The target was a DUF4232 domain-containing protein from an unclassified Streptomyces.

Target sequence: MTFTASPAEPTTSSYLLKVTNKTGKPCRVLGHPVVTFGALDGQAKKRGSAPGIEEAIRLAPGQSAYAGLMGGLKSGTSKTVSSIALTMDTESDLAQAPLKASTPGLTVATGNSVTAWMDNAEDALSL

Starting minibinder: SRRPRTAKERLEVFERMLDKEARNLIAAIDAGDEVYAEMYAGKIIFYFKILLPDILEDYERELQ

Predicted starting complex, target first:
């Protein structure tokens, strides 16, 4: 699996998360990405609902899943991180180490959130 | 919908998203709202730099 985090909107520290199945095997991605912000405790809050296991997004080799991440608005209580770590729940027999991406200047506030996995970027950006 | 969008359908959504953000940018400029103008311009740039190439990858895959 490869992982990218693309800055989508800087005011809210919004990123498009993309994972691509680079293996030779199909896999499924379940629920929401589990995202941690640098060395900070806790994980991104879940936004929206996710489908059950029977409706999980199935990735053939070369296919991608997407999620929208929002760090939140800069404030007196917000913090800044330069990386995120992603853990995902898959039904494949792949062992999953956390995937990392560089996020220089990502603002983390109480309003942070991440969407469920989606099969297109447009929907991830709309939620 | 339960089935994935085709690349053509994704382009149609992309065009509507782009039109909406362009109208928002124009309105923000007319209102003198520099913060929102910067936000909408950033969304448009992101759509062309990241979203459009992603959709074009789908076109390439569909031609196999």
């Amino acid at each position: 699996m490869t992982f990218t985090a693309s800055p989508a909107e800087p005011t809210t520290s919004s990123y498009l998360l993309k994972v691509t199945n680079k293996t030779g095997k199909p896999c499924r991605v379940l629920g929401h990405p589990v995202v941690t912000f640098g060395a900070l405790d806790g994980q991104a809050k879940k936004r929206g609902s996710a489908p059950g296991i029977e409706e999980a997004i199935r990735l053939a080799p070369g296919q991608s899943a997407y999620a929208g991440l929002m760090g939140g608005l800069k404030s007196g209580t917000s913090k800044t991180v330069s990386s995120i770590a992603l853990t995902m729940d898959t039904e494949s027999d792949l062992a999953q180490a956390p995937l990392k991406a560089s996020t220089p200047g990502l603002t983390v506030a109480t309003g942070n959130s991440v969407t469920a996995w989606m099969d297109n970027a447009e929907d991830a950006l709309s939620l | 919908s339960r089935r994935p969008r085709t690349a053509k359908e994704r382009l149609e959504v992309f065009e509507r998203m782009l039109d909406k953000e362009a109208r928002n940018l124009i309105a923000a400029i007319d209102a003198g709202d520099e913060v929102y103008a910067e936000m909408y311009a950033g969304k448009i740039i992101f759509y062309f730099k990241i979203l459009l190439p992603d959709i074009l990858e789908d076109y390439e895959r569909e031609l196999q």

All structures and effects on binding here are a prediction model's best guesses, not measurements.

The first trial made M39L and F46V in the binder's second helix. Met39 had rested on target Glu9, and Phe46 had covered target Ser6, Pro7, Ala8, Leu16 and Leu125. The pair was worth a look, because it improved predicted binding, and it became the current lead. Leu39 only grazed Glu9 and Val46 kept just Ala8, so the thinner contacts did not explain the gain.

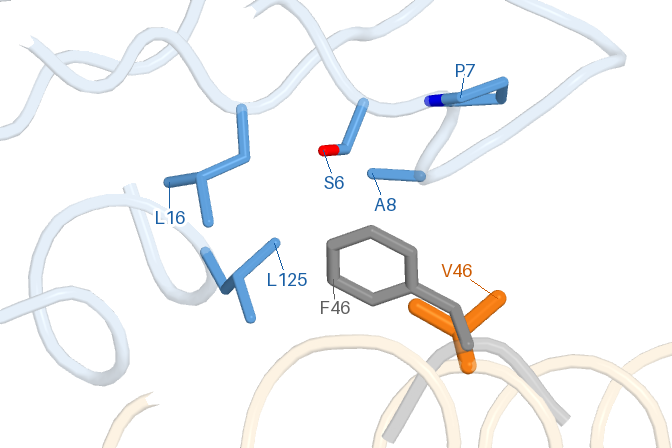
F46V beside target Ser6, Pro7, Ala8, Leu16 and Leu125, with the old side chain gray, the new one orange and target residues blue. Throughout, dashed lines are the polar contacts of just the one model drawn; the description keeps to bonds found in a majority of the models.

Trial 2 combined L39I and L51I. Binder Leu39 had skimmed target Glu9, while Leu51 had sat against the target helix at Ala121, Glu122 and Leu125. As far as predicted binding went, the pair was detrimental. No reliable pose emerged. Isoleucine branches closer to the backbone than leucine, which may have spoiled the fit at either position.

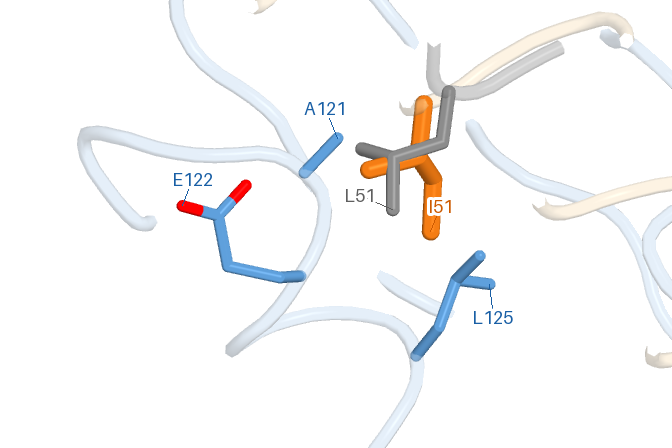
L51I with target Ala121, Glu122 and Leu125.

Trial 3 made S1F, R10E, M17S and D54S. The binder's Ser1 had brushed target Glu54, and its first helix had met target Glu122 through Met17 and a salt bridge from Arg10. Binder Asp54 had paired with target Lys18 and hydrogen-bonded to Tyr66. The computed binding verdict: much worsened. The binder could not be placed with confidence. Putting a negative charge beside Glu122 was a plausible cause, though not one tested alone.

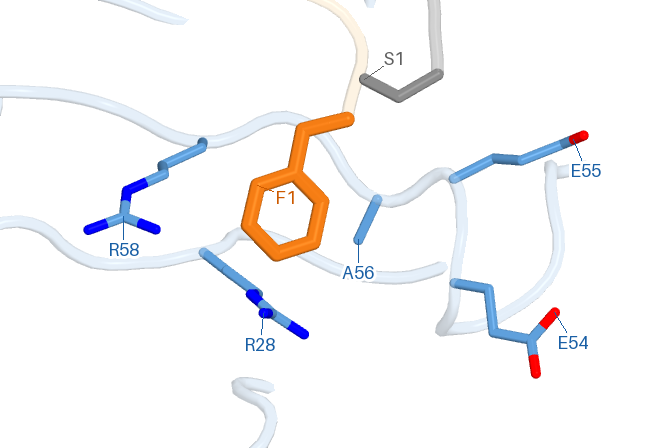
S1F near target Arg28, Glu54, Glu55, Ala56 and Arg58.

Trial 4 paired M17K with D54Y, replacing the methionine against target Glu122 and the aspartate that held target Lys18 and Tyr66. The short version: likely worse binding. The pose was uncertain. Lysine might have complemented Glu122, but any such benefit was perhaps outweighed by lost nonpolar packing or by the bulky, uncharged tyrosine.

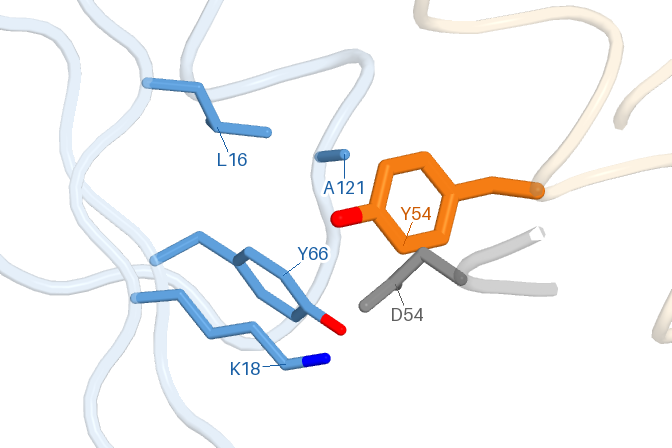
D54Y with target Leu16, Lys18, Tyr66 and Ala121.

Trial 5 made V46I and D54E. Binder Val46 had touched target Ala8, and Asp54 had engaged Lys18 and Tyr66. With these edits, the current lead was predicted to be roughly matched as a binder, and it stayed in place. Ile46 additionally reached target Glu9, and Glu54 reproduced the aspartate's interactions. Both edits added a carbon while keeping the chemistry, which probably explained the tie.

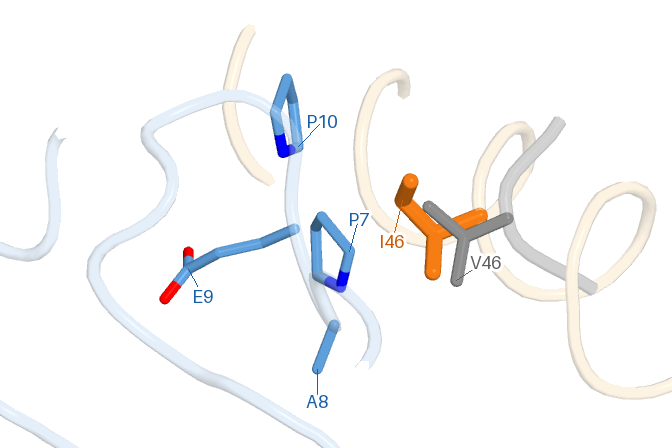
V46I with target Pro7, Ala8, Glu9 and Pro10.

Trial 6 made R10F, M17F, L39F and D54N. Binder Arg10 and Met17 had leaned on target Glu122, Leu39 had grazed Glu9, and Asp54 had bridged to Lys18. With all four applied, contact with the target was expected to weaken sharply. No dependable arrangement was found. The edits removed charged partners and added rigid rings, and either could have been responsible.

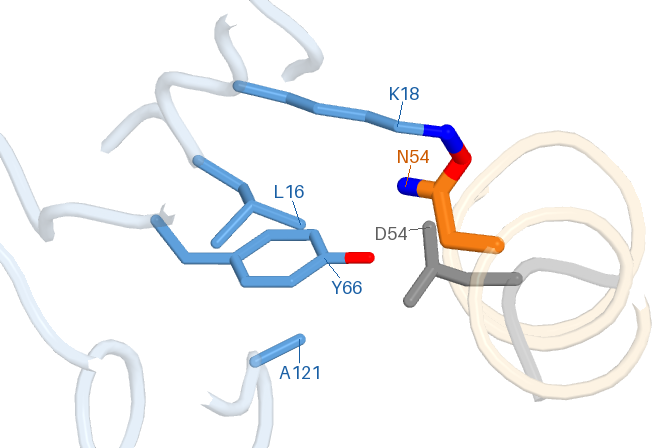
D54N with target Leu16, Lys18, Tyr66 and Ala121.

Trial 7 brought together A22M, E38R, L39M and V46I. Binder Ala22 and Glu38 had made no lasting target contact, Leu39 had skimmed Glu9, and Val46 had rested on Ala8. The set merited a look, because it improved predicted binding, and all four edits were carried forward. The restored Met39 lay against target Glu9 and Thr11, Ile46 stayed on Ala8, and Met22 and Arg38 found no steady partner. Binder Arg5 traded its hydrogen bond to target Asn120 for packing. Methionine's reach and a more positive charge near this acidic site may both have helped.

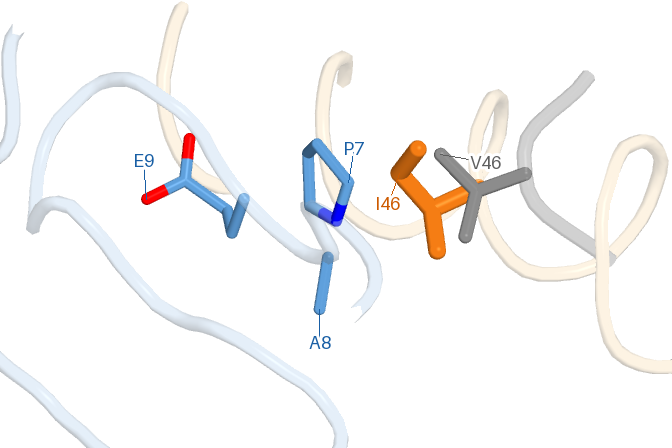
V46I with target Pro7, Ala8 and Glu9.

Trial 8 made R5H and M39Q. Arg5, in the binder's opening loop, had touched target Asn120 and formed salt bridges with Glu122 and Asp123; Met39 had covered Glu9 and Thr11. For predicted binding, the pair was detrimental. His5 hydrogen-bonded to Asn120 but lost the salt bridges, and Gln39 only brushed target Pro10. The binder shifted, gaining contacts through Ile46 and Ile50 while Met17 left target Ser126 and Leu51 left Glu122. Shorter and mostly neutral, histidine was probably a poor substitute for arginine here.

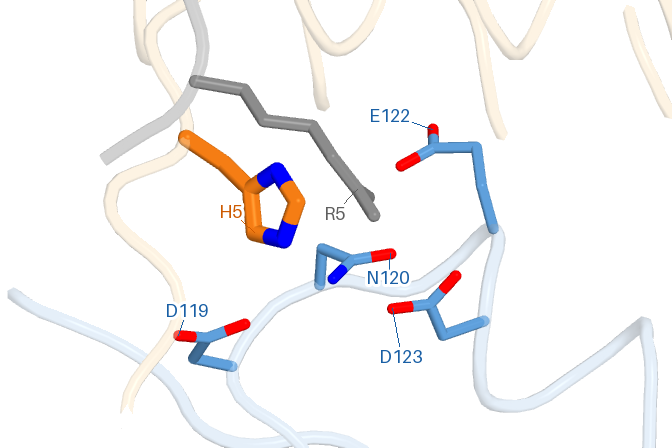
R5H with target Asp119, Asn120, Glu122 and Asp123.

Trial 9 made D54L and D58T, late in the binder's second helix. By then Asp54 only grazed target Tyr66, and Asp58 had no steady contact. The computed binding verdict: improved, giving a new current lead. Leu54 lightly touched target Tyr66 and Ala121, Thr58 stayed clear, and binder Met39 and Ile46 reached target Pro10, with Ile46 also meeting Glu9. With the Lys18 salt bridge already gone, shedding negative charge plausibly cost little and eased repulsion.

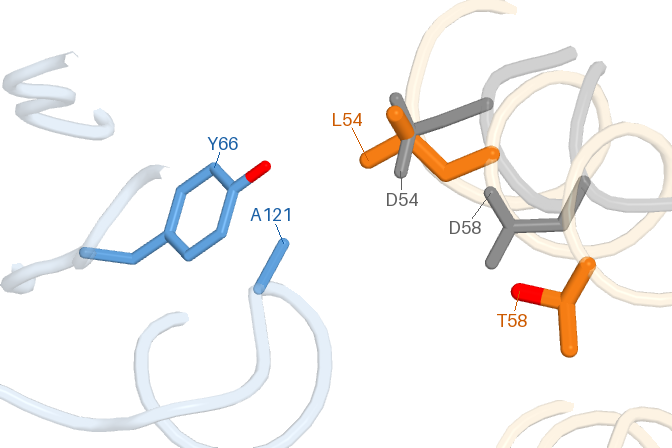
D54L and D58T with target Tyr66 and Ala121.

Trial 10 paired I46F with L51Y. Binder Ile46 had lain along target Ala8, Glu9 and Pro10, and Leu51 against Ala121, Glu122 and Leu125. In short: likely much worse binding. The model settled on no convincing pose. The rings may have crowded the interface, although the starting design had accommodated Phe46.

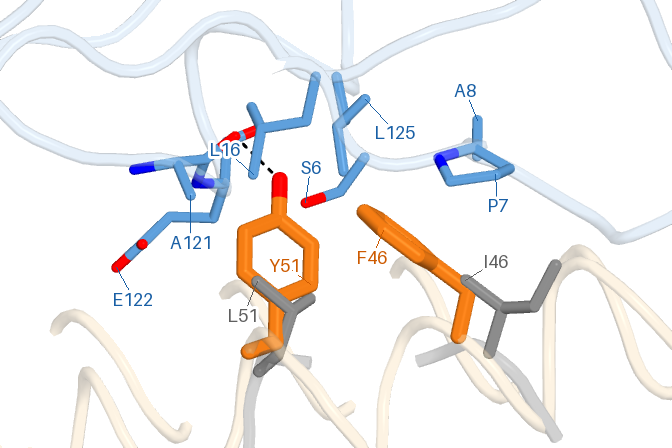
I46F and L51Y with target Ser6, Pro7, Ala8, Leu16, Ala121, Glu122 and Leu125.

Trial 11 made D19R and I26K in the binder's first helix, where neither old residue had steadily touched the target. With these edits, the current lead was predicted to be outperformed by a wide margin, and the variant replaced it. Neither new residue made steady contact either. Elsewhere, binder Val35 gained target Leu73, Met39 exchanged Pro10 for Thr12, and Ile46 let go of Glu9 and Pro10. The effect appeared indirect, perhaps from added positive charge or a subtle resettling of the helices.

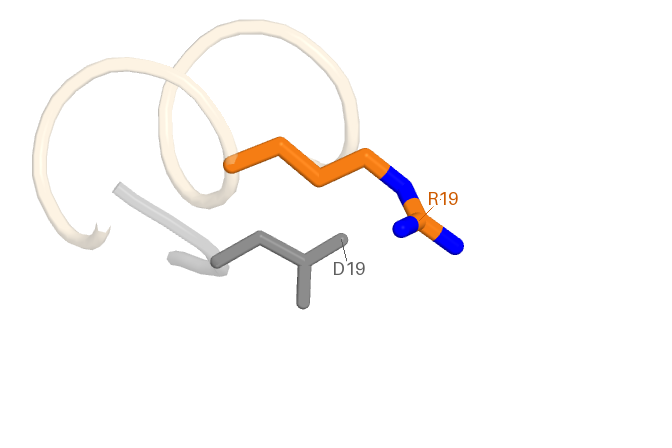
D19R, with no target residue close enough to be drawn.

Trial 12 made R2Y, R10I, R38N and G42F. Binder Arg2 and Arg10 had formed salt bridges with target Asp119 and Glu122, respectively. Arg38 had brushed Glu9 and Thr11, and Gly42 had brushed Glu9. Once the edits were applied, the hold on the target was expected to weaken greatly. No trustworthy pose remained. Stripping arginines from an acidic interface was one likely cost, and a ring in glycine's small space was another.

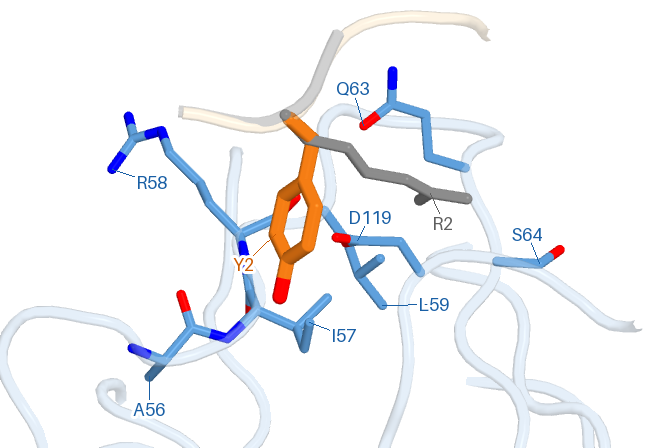
R2Y, laid onto the earlier design's pose, with target Ala56, Ile57, Arg58, Leu59, Gln63, Ser64 and Asp119.

Trial 13 paired R2N with V35S. Binder Arg2 had bridged to target Asp119, and Val35 had rested on Leu73. The pair was worth noting, because it impaired predicted binding. Asn2 barely reached Asp119, and Ser35 had no steady contact. Binder Met39 also lost target Thr12, though Ile50 gained Leu16. The small polar replacements apparently supplied neither the charge nor the nonpolar surface of the originals.

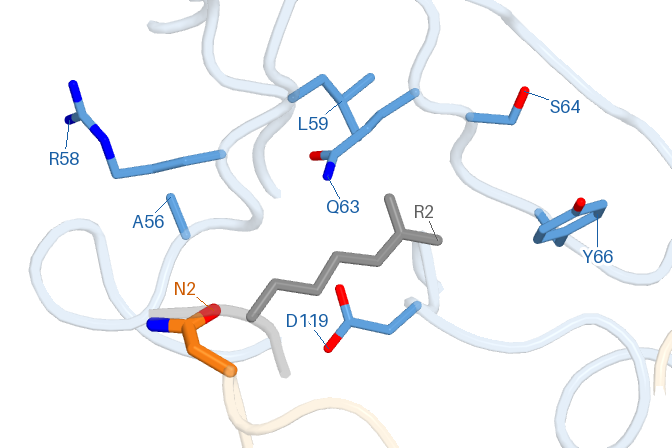
R2N with target Ala56, Arg58, Leu59, Gln63, Ser64, Tyr66 and Asp119.

Trial 14 made R10Y, V13N, M17F and M39R. Binder Arg10, Val13 and Met17 had all met target Glu122, with Met17 extending to Leu125 and Ser126. Met39 had spanned Glu9, Thr11 and Thr12. Where predicted binding was concerned, the set was strongly detrimental. Its placement was unresolved. Reworking so much around Glu122 may have cancelled anything Arg39 could gain from Glu9.

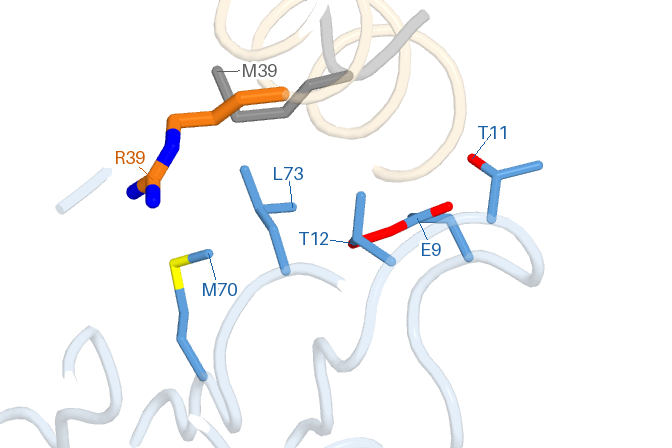
M39R with target Glu9, Thr11, Thr12, Met70 and Leu73.

Trial 15 made R5M, K43M, I46F and Y47F. Binder Arg5 had engaged target Asn120, Glu122 and Asp123, Lys43 had lain on Glu9 and Ile46 on Ala8, and Tyr47 had skimmed Leu125 and Ser126. The computed verdict on binding: greatly worsened. No firm pose was obtained. Losing positive charge beside the target's acids was a reasonable suspect, but the other edits could have contributed.

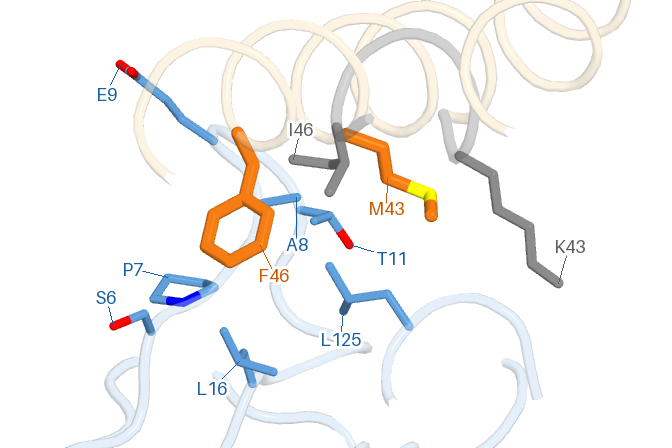
I46F and K43M with target Ser6, Pro7, Ala8, Glu9, Thr11, Leu16 and Leu125.

Trial 16 paired K20Y with L51M. Binder Lys20 had just reached target Ser126, and Leu51 had nestled against Ala121, Glu122 and Leu125. The short version: likely far worse binding. Tyr20 made no steady contact, Met51 kept only Glu122, and binder Arg5 went from packing on target Asn120 to hydrogen-bonding with it. Leucine's shape seemed to suit this patch best, though the lost lysine may also have mattered.

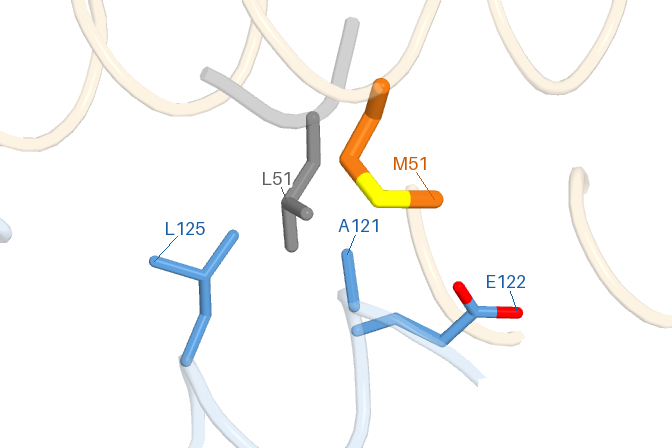
L51M with target Ala121, Glu122 and Leu125.

Trial 17 made V13T and M17F. Both old binder residues had pressed on target Glu122, and Met17 also on Leu125 and Ser126. With these edits, the current lead was predicted to remain much the better binder. Thr13 kept Glu122, while Phe17 kept Glu122 and Ser126 but missed Leu125. Binder Leu51 lost target Ala121, and Arg5 gained a hydrogen bond to Asn120. A stiff ring probably followed the target helix less well than methionine, though threonine's polarity could have shared the blame.

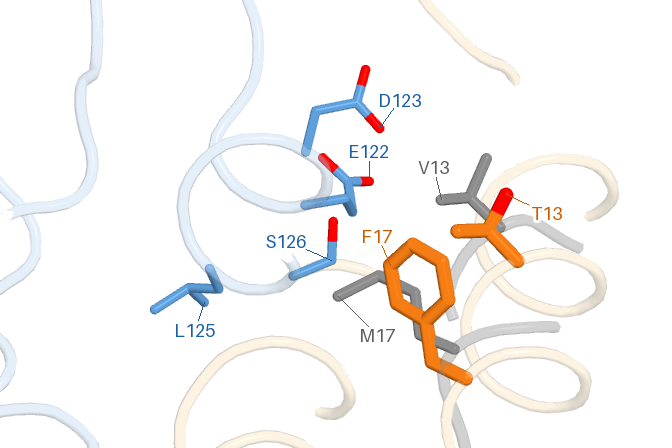
M17F and V13T with target Glu122, Asp123, Leu125 and Ser126.

The best design came from trial 11, with a confidently modelled interface and far better predicted binding than the start. Its net edits were D19R, A22M, I26K, E38R, F46I, D54L and D58T.

Final minibinder: SRRPRTAKERLEVFERMLRKEMRNLKAAIDAGDEVYARMYAGKIIIYFKILLPLILETYERELQ

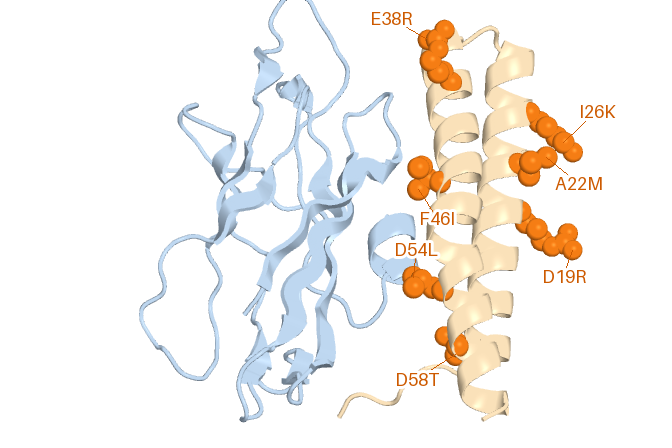
The final complex, with the target pale blue, the binder pale orange and side chains that differ from the start as orange spheres.

The predictions favored a binder that met the target's acids with long, positive side chains: Arg2 at Asp119, Arg5 at Glu122 and Asp123, Arg10 at Glu122, and Lys43 against Glu9. More positive charge outside the contact surface also accompanied each of the later gains.

They also favored aliphatic packing. Binder Val13, Met17, Ile50 and Leu51 covered the target helix from Ala121 to Ser126, and every variant that replaced Met17 or Leu51 fared worse. On the second helix, Val35 met target Leu73, Met39 lay along Glu9, Thr11 and Thr12, and isoleucine or valine at position 46 suited Ala8. The early salt bridges to target Lys18 proved dispensable.

The changes to avoid, by these predictions, were removing the interface arginines, putting polar residues at the nonpolar contacts and adding aromatic rings to the binding face. Since edits always came in groups, these were patterns across trials rather than isolated effects of single residues.